# Changing a nanobody against a bacterial glyoxalase-family protein

The target was a bacterial glyoxalase/bleomycin resistance protein/dioxygenase.

Target sequence: MKRFHIALAVANLDESIGDYSRRLGQSPSAVVPGQYAMWRTDLLNFSINEKPEKAGQLRHIGFEDDAAEGYSSSFDVNGLEWELFSAAEQDARIVSTYGIPAPR

Starting nanobody, numbered sequentially along the chain: QVQLQESGGGLVQAGGSLKLSCTASGLTLSRYLMGWFRQIARKKREFVASISSSGVFTNYLDSVKGRFIISRDDAKNTLYLQMNSLKPEDTAVYYCAALGGDIWSRSPNDYDYWGQGTQVTVSS

Co-folded model of the target and the binder:
Amino acid sequence: MKRFHIALAVANLDESIGDYSRRLGQSPSAVVPGQYAMWRTDLLNFSINEKPEKAGQLRHIGFEDDAAEGYSSSFDVNGLEWELFSAAEQDARIVSTYGIPAPR
Amino acid sequence: QVQLQESGGGLVQAGGSLKLSCTASGLTLSRYLMGWFRQIARKKREFVASISSSGVFTNYLDSVKGRFIISRDDAKNTLYLQMNSLKPEDTAVYYCAALGGDIWSRSPNDYDYWGQGTQVTVSS
Repeated sequence: MKRFHIALAVANLDESIGDYSRRLGQSPSAVVPGQYAMWRTDLLNFSINEKPEKAGQLRHIGFEDDAAEGYSSSFDVNGLEWELFSAAEQDARIVSTYGIPAPR
Repeated sequence: QVQLQESGGGLVQAGGSLKLSCTASGLTLSRYLMGWFRQIARKKREFVASISSSGVFTNYLDSVKGRFIISRDDAKNTLYLQMNSLKPEDTAVYYCAALGGDIWSRSPNDYDYWGQGTQVTVSS
């Protein structure tokens, strides 16, 4: 299974969760109050971080891929970061970083 | 007021070793993903290594993997970079950086706080 990954900085997490849940047609797969949210749809791994000073900035893109071993990234010819990771790797890092139950 | 201060840079012959330190004040290191970046004059900052807030996950630039070891001592609020088998191409200003509220990144634009940098010069 493979999803396209997008990471975005936002000004207000709660407001953004409301807006993006509506646009994506589902609630987040993981929420860390005041800090982070992530949605896993059929095709998309969409994450946001509350960083008011950087709101609206694209942080990086990439692929969530079950075949990936660990976490890796590279920069394209335009300097944009492309990440590669499995859902299991992302879950483990979310649990470790934020101390919350594994995402759904 | 957050401050990150690097130390341990200097001049070393190729094949030698250095250990960089980064001491934080105004933030609790254990809450941050910490990274090392390096910069040659007028070039973009290059990711070198990162370590997760828990210390469990590390990432390295391919060209330093196996030679550099990132570590943290949260009791001392200090980040380290052990640099072994140094090469002239490792010559750069090295910066530590802190990333809050995120699980990883290699992009300098994602990091919230930066140190002033320490010069590492590797002679051939």

Every structure and binding outcome described here was predicted by computation, and none was measured.

## Contacts with the target's strands and helix

The first step was R106K, in the nanobody's CDR3, where the arginine had used its backbone to hydrogen-bond to target E81. The predicted stability of the complex was essentially unchanged, so the starting sequence remained the working design. Lysine kept that bond, lay against target S73, F75 and E81, and hydrogen-bonded to the S73 backbone. Those gains may have been offset elsewhere, as binder N59 lost touch with target Y71, and binder I103 with target T97 and Y98.

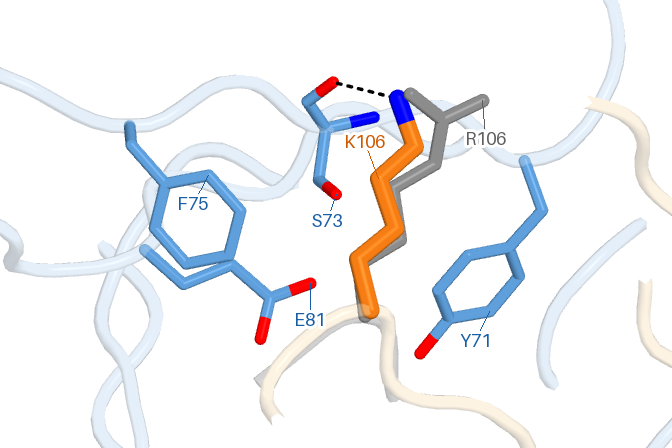
R106K is shown with the old side chain in gray, the new one in orange, and target Y71, S73, F75 and E81 in blue. The close-ups each come from a single predicted structure, whose polar contacts are dashed; the text goes by what most predictions agree on, which may be fewer bonds.

Next came F57W in CDR2. The phenylalanine had rested on A92, R93 and S96 of a target helix. The change was predicted to leave stability about where it was, and was set aside. Tryptophan still met A92 and R93 but no longer S96, so the larger ring found no additional partners.

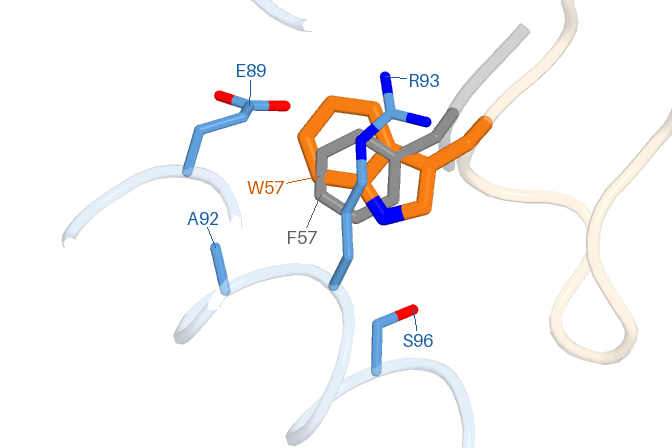
F57W is shown beside target E89, A92, R93 and S96.

## Along CDR3

Y111I replaced a tyrosine whose contact with the target was a backbone hydrogen bond to K54. This was predicted to destabilize the complex, and the tyrosine stayed. The variant could not be placed reliably on the target, leaving no contacts to interpret. Isoleucine has the same backbone bonding groups, so the ring may have mattered indirectly, by supporting the loop's shape.

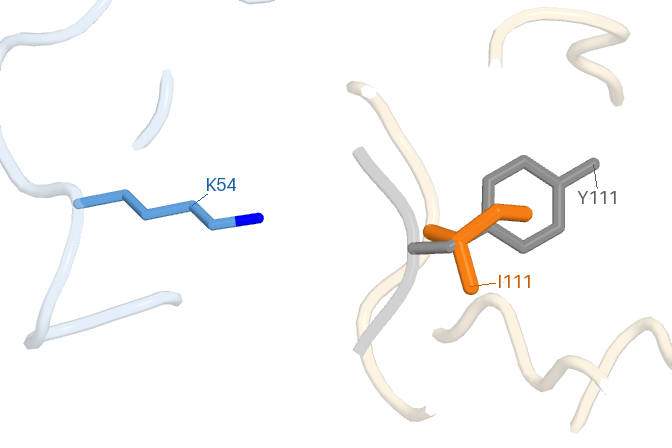
Y111I is shown with target K54.

G101H added a side chain where the binder's backbone had hydrogen-bonded to target N49 and Y98. Predicted stability held roughly level, and glycine was retained. Histidine preserved both bonds and reached target Q35, while binder D110 gained a backbone bond to target K54. There was apparently room here, but little reward for filling it.

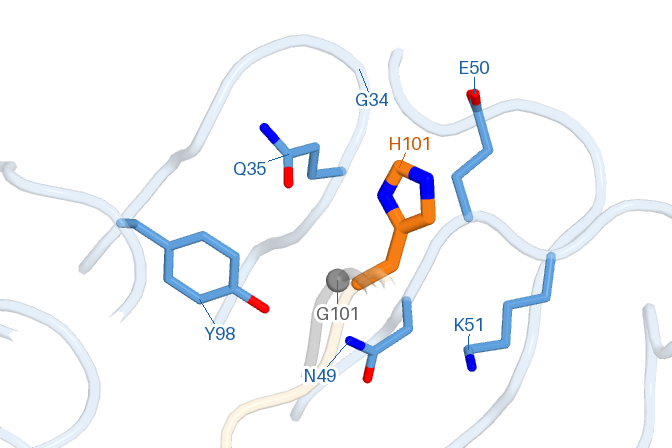
G101H is shown among target Q35, N49, K51 and Y98.

W104L altered a tryptophan that had nestled among target Y71, E83, F85, Q90 and R93 and hydrogen-bonded to E83. The prediction was neutral, and the working design stayed as it was. Leucine touched only Y71 and R93, and binder N59 came away from target Y71. The contacts did not explain why these losses cost so little, a reminder that an extensively connected residue need not be indispensable.

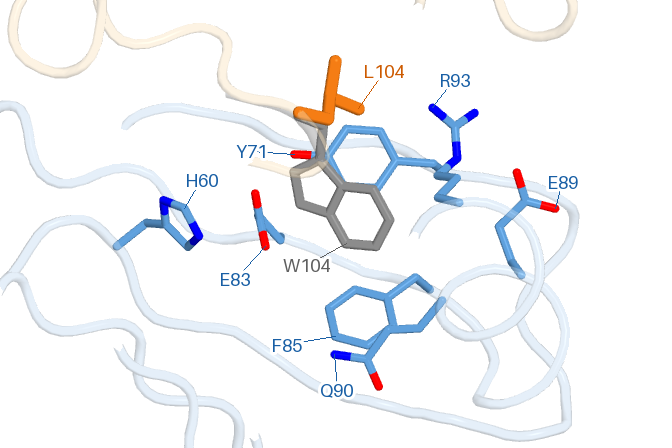
W104L is shown with target Y71, E83, F85, Q90 and R93.

G101D returned to the glycine whose backbone bonded to target N49 and Y98. It was predicted neither to stabilize nor to destabilize the complex appreciably, and was not kept. Like histidine, aspartate touched target Q35 and preserved both bonds. Such different side chains behaving alike suggested that the backbone did the useful work.

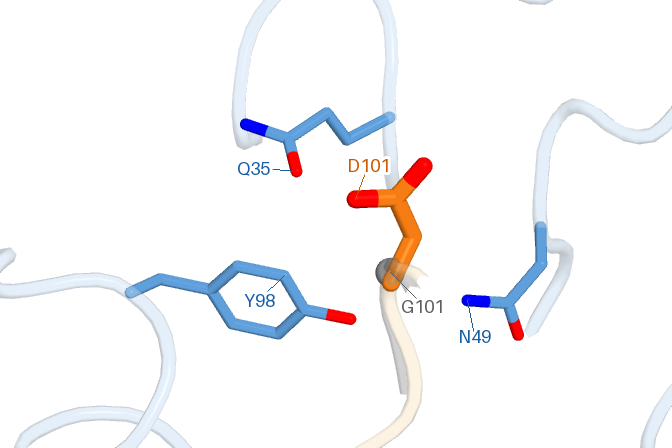
G101D is shown near target Q35, N49 and Y98.

In N109T, the outgoing asparagine had made a backbone hydrogen bond to target K54. The computed complex was about as stable as before, so asparagine remained. Threonine made the same bond, which probably explained the tolerance: exchanging these small polar side chains left the bonding atoms in place.

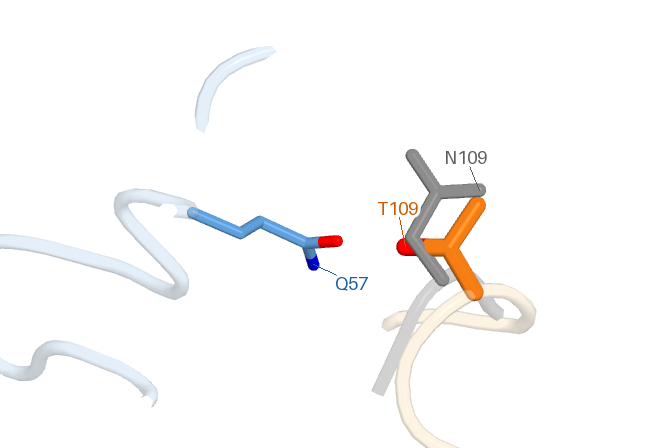
N109T is shown next to target Q57.

D110S removed an aspartate that had lain against target R59 and formed a salt bridge with it, while also sitting near the negative charge of target E81. No clear shift in stability was predicted, and the change was dropped. Serine only grazed target K51, K54 and R59. Nearby contacts rearranged, with binder W104 losing target F85 and its hydrogen bond to E83 but reaching S72. Removing an attraction and a repulsion together may have roughly cancelled out.

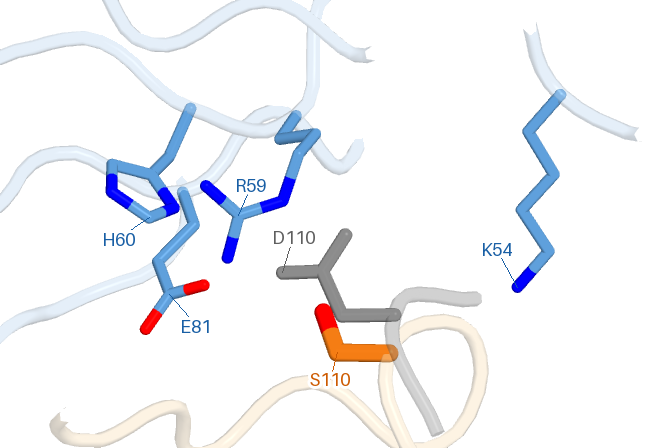
D110S is shown with target K54, R59, H60 and E81.

## CDR2 beside target Y71 and R93

N59I changed a binder asparagine that had leaned on target Y71. Its predicted effect on stability was negligible, and it was not adopted. Isoleucine touched both Y71 and R93 of the target, and binder D102 gained contact with target N49. A nonpolar side chain can suit an aromatic ring and the carbon stem of an arginine, but here it seemed to offer no net advantage.

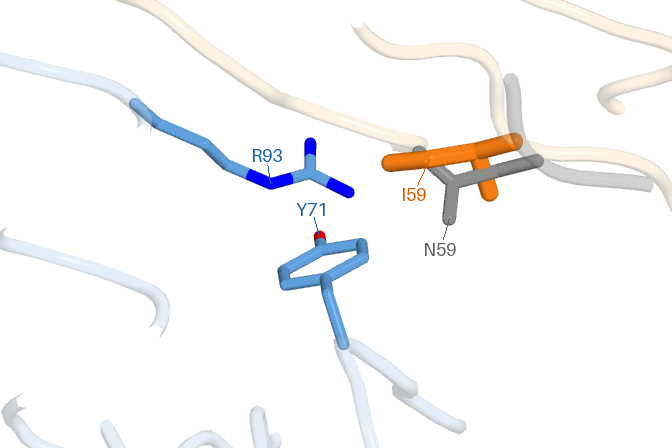
N59I is shown beside target Y71 and R93.

F57Y added a hydroxyl to the ring that had rested on target A92, R93 and S96. The change was predicted to stabilize the complex and entered the working design. Tyrosine touched R93 and S96 without a new hydrogen bond. Binder I103 took over contact with target Y71 from binder N59, and binder W104 left target Q90. These contacts gave no clear explanation, though tyrosine may have settled the interface in a way that phenylalanine and tryptophan did not.

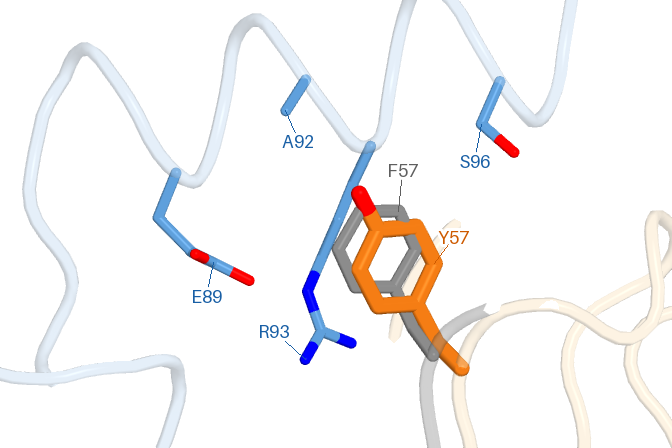
F57Y is shown with target E89, A92, R93 and S96.

## CDR3 around the target's charged residues

D110E lengthened an acidic side chain. In the working design, now carrying Y57, the aspartate had a backbone bond to target K54 and lay near target E81, without its earlier salt bridge. Glutamate was predicted to destabilize the complex and was discarded. It kept the K54 bond, formed a salt bridge with target R59 and hydrogen-bonded to target H60, but remained near E81. Binder I103 lost contact with target T97, and binder D112 no longer lay against target K51. Since the shorter serine had been tolerated, the extra length may have pushed the loop out of position.

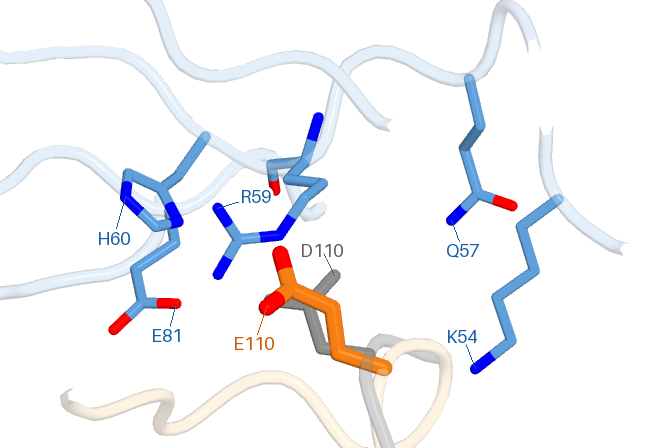
D110E is shown among target K54, Q57, R59, H60 and E81.

G100L replaced a glycine whose backbone had hydrogen-bonded to target K51. A more stable complex was predicted, and L100 joined Y57 in the working design. Leucine kept the bond but added no contacts, while binder D102 lost a backbone bond to target Y98 and binder W104 lost touch with target R93. The contacts therefore did not account for the gain. Glycine is unusually flexible, so replacing it may have helped hold the loop in a suitable shape.

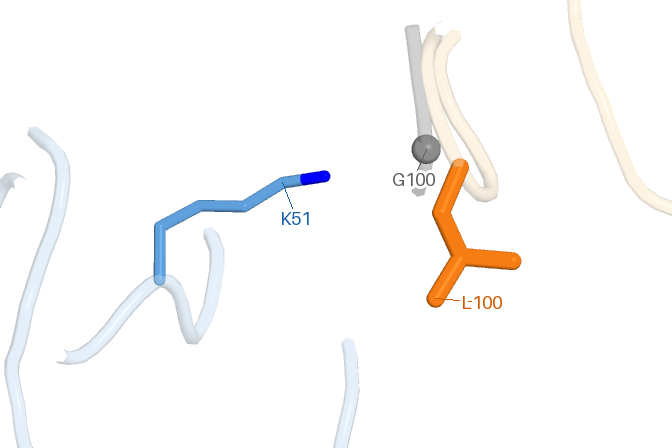
G100L is shown with target K51.

W104F revisited the tryptophan, which by now lay against target Y71, S72, S73 and E83 and hydrogen-bonded to S73 and E81. Stability was predicted to be much the same, and tryptophan stayed. Phenylalanine covered the same residues without the hydrogen bonds, and binder D112 no longer lay against target K51. Together with the earlier leucine result, this suggested that a sizeable hydrophobic side chain was sufficient.

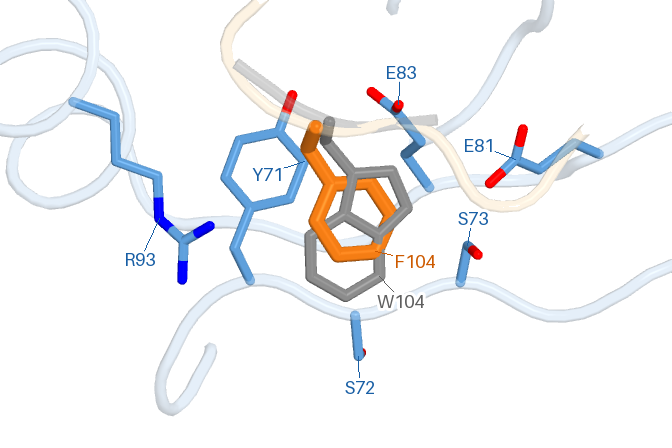
W104F is shown among target Y71, S72, S73, E81, E83 and R93.

L100D put a negative charge in place of the leucine, whose backbone bonded to target K51. The predicted result was about level with the working design, which kept leucine. Aspartate made the same backbone bond and no salt bridge to the lysine. Its parity with leucine argued against a hydrophobic explanation for the earlier gain, and fitted the idea that replacing glycine was what counted.

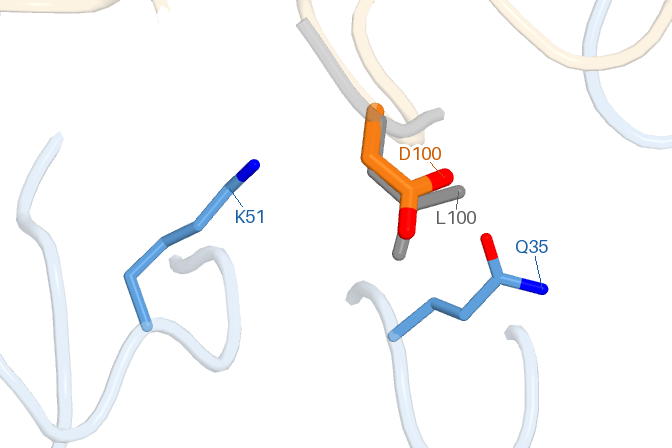
L100D is shown near target Q35 and K51.

Y111E exchanged the tyrosine, still bonded through its backbone to target K54, for an acid. It was predicted to destabilize the complex severely and was rejected. As with isoleucine, no trustworthy bound arrangement emerged. Both a nonpolar and a charged replacement had now fared poorly, consistent with a structural role for the tyrosine that a complementary charge near K54 could not replace.

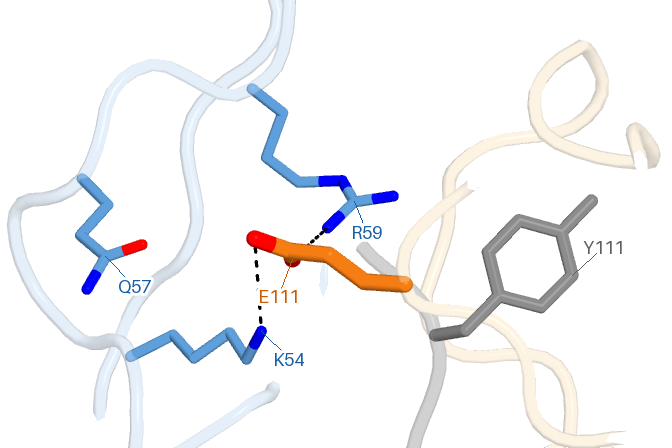
Y111E is shown with target K54, Q57 and R59.

## Near target T97 and R59

S53F placed a large ring in CDR2, where serine had only brushed target T97. The prediction was a strongly destabilized complex, so serine was retained. The variant's position on the target was too uncertain for its contacts to be read. Crowding of the helix or of the binder's own loops was a plausible cause, since little contact does not necessarily mean spare room.

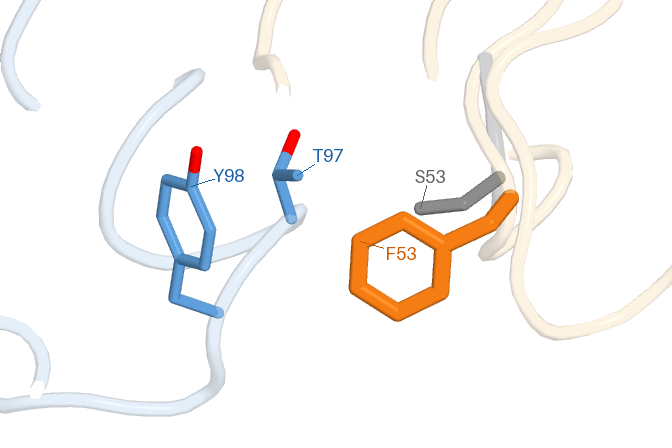
S53F is shown beside target T97 and Y98.

D102G removed a CDR3 side chain that had formed a salt bridge with target R59. This was predicted to stabilize the complex, and G102 was carried forward with Y57 and L100. Glycine made only glancing contact with target T97, while binder D110 was again paired with target R59. The aspartate may have cost more in lost hydration than its salt bridge repaid, or glycine may have allowed an easier turn in the loop.

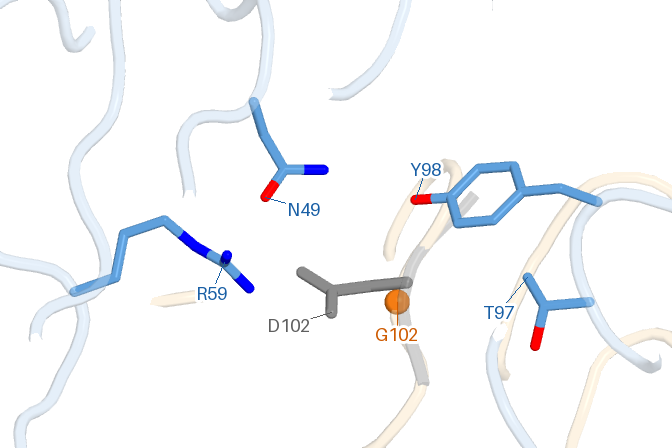
D102G is shown among target N49, R59, T97 and Y98.

L99E introduced an acid where the binder's leucine had lightly touched target K51 and R59. It was predicted to destabilize the complex and was left out. Glutamate formed salt bridges with both residues, and binder S107 reached target F75. However, the backbone bonds from binder L100, R106 and D110 to target K51, E81 and K54, respectively, disappeared. The new charge pairs probably came at the expense of the loop's overall fit.

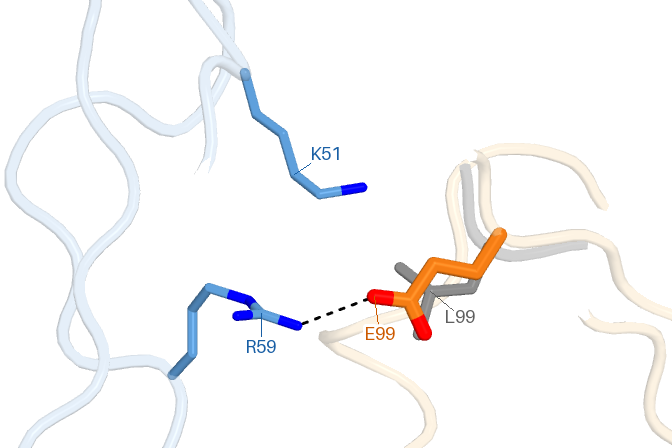
L99E is shown with target K51 and R59.

## The whole interface

The best design combined F57Y, G100L and D102G. It was predicted to form a far more stable complex than the starting nanobody, with a confidently modelled interface.

Final sequence: QVQLQESGGGLVQAGGSLKLSCTASGLTLSRYLMGWFRQIARKKREFVASISSSGVYTNYLDSVKGRFIISRDDAKNTLYLQMNSLKPEDTAVYYCAALLGGIWSRSPNDYDYWGQGTQVTVSS

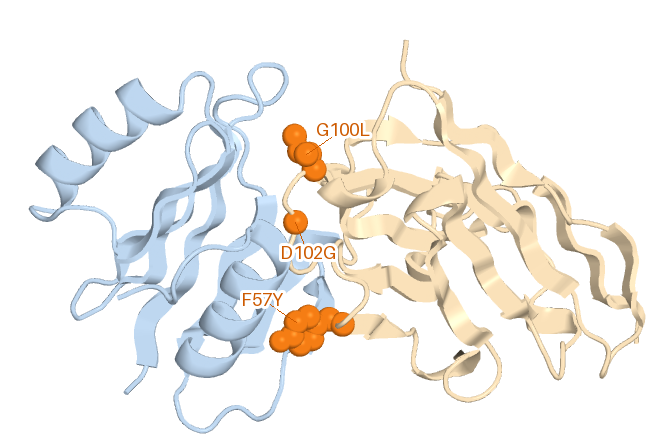
The final complex is shown with the target in pale blue, the binder in pale orange, and the side chains that differ from the start as orange spheres.

For this target, the predictions favored a CDR3 that presented its backbone for hydrogen bonding: binder L100 to target K51, G101 to Y98, R106 and S107 to E81, and N109, D110 and Y111 to K54. Side chains at binder positions 101, 106 and 109 tolerated the changes tried. Position 100 did better with leucine or aspartate than with glycine, whereas 102 preferred glycine to aspartate.

Around that backbone, the favored design set binder I103 against target Y71, R93 and T97, and a large hydrophobic residue at 104 against target Y71, S72, S73 and E83. In CDR2, tyrosine was the preferred ring at 57, beside target R93, while binder S54 hydrogen-bonded to target S96. Binder D110 paired with target R59, although serine had been tolerated there, and the untested D112 paired with target K51 and K54.

The predictions argued against replacing binder Y111, putting a bulky ring at 53, or placing glutamate at 99 or 110. Although the target offered several positive charges, they favored preserving the loop's fit and backbone bonds over adding salt bridges.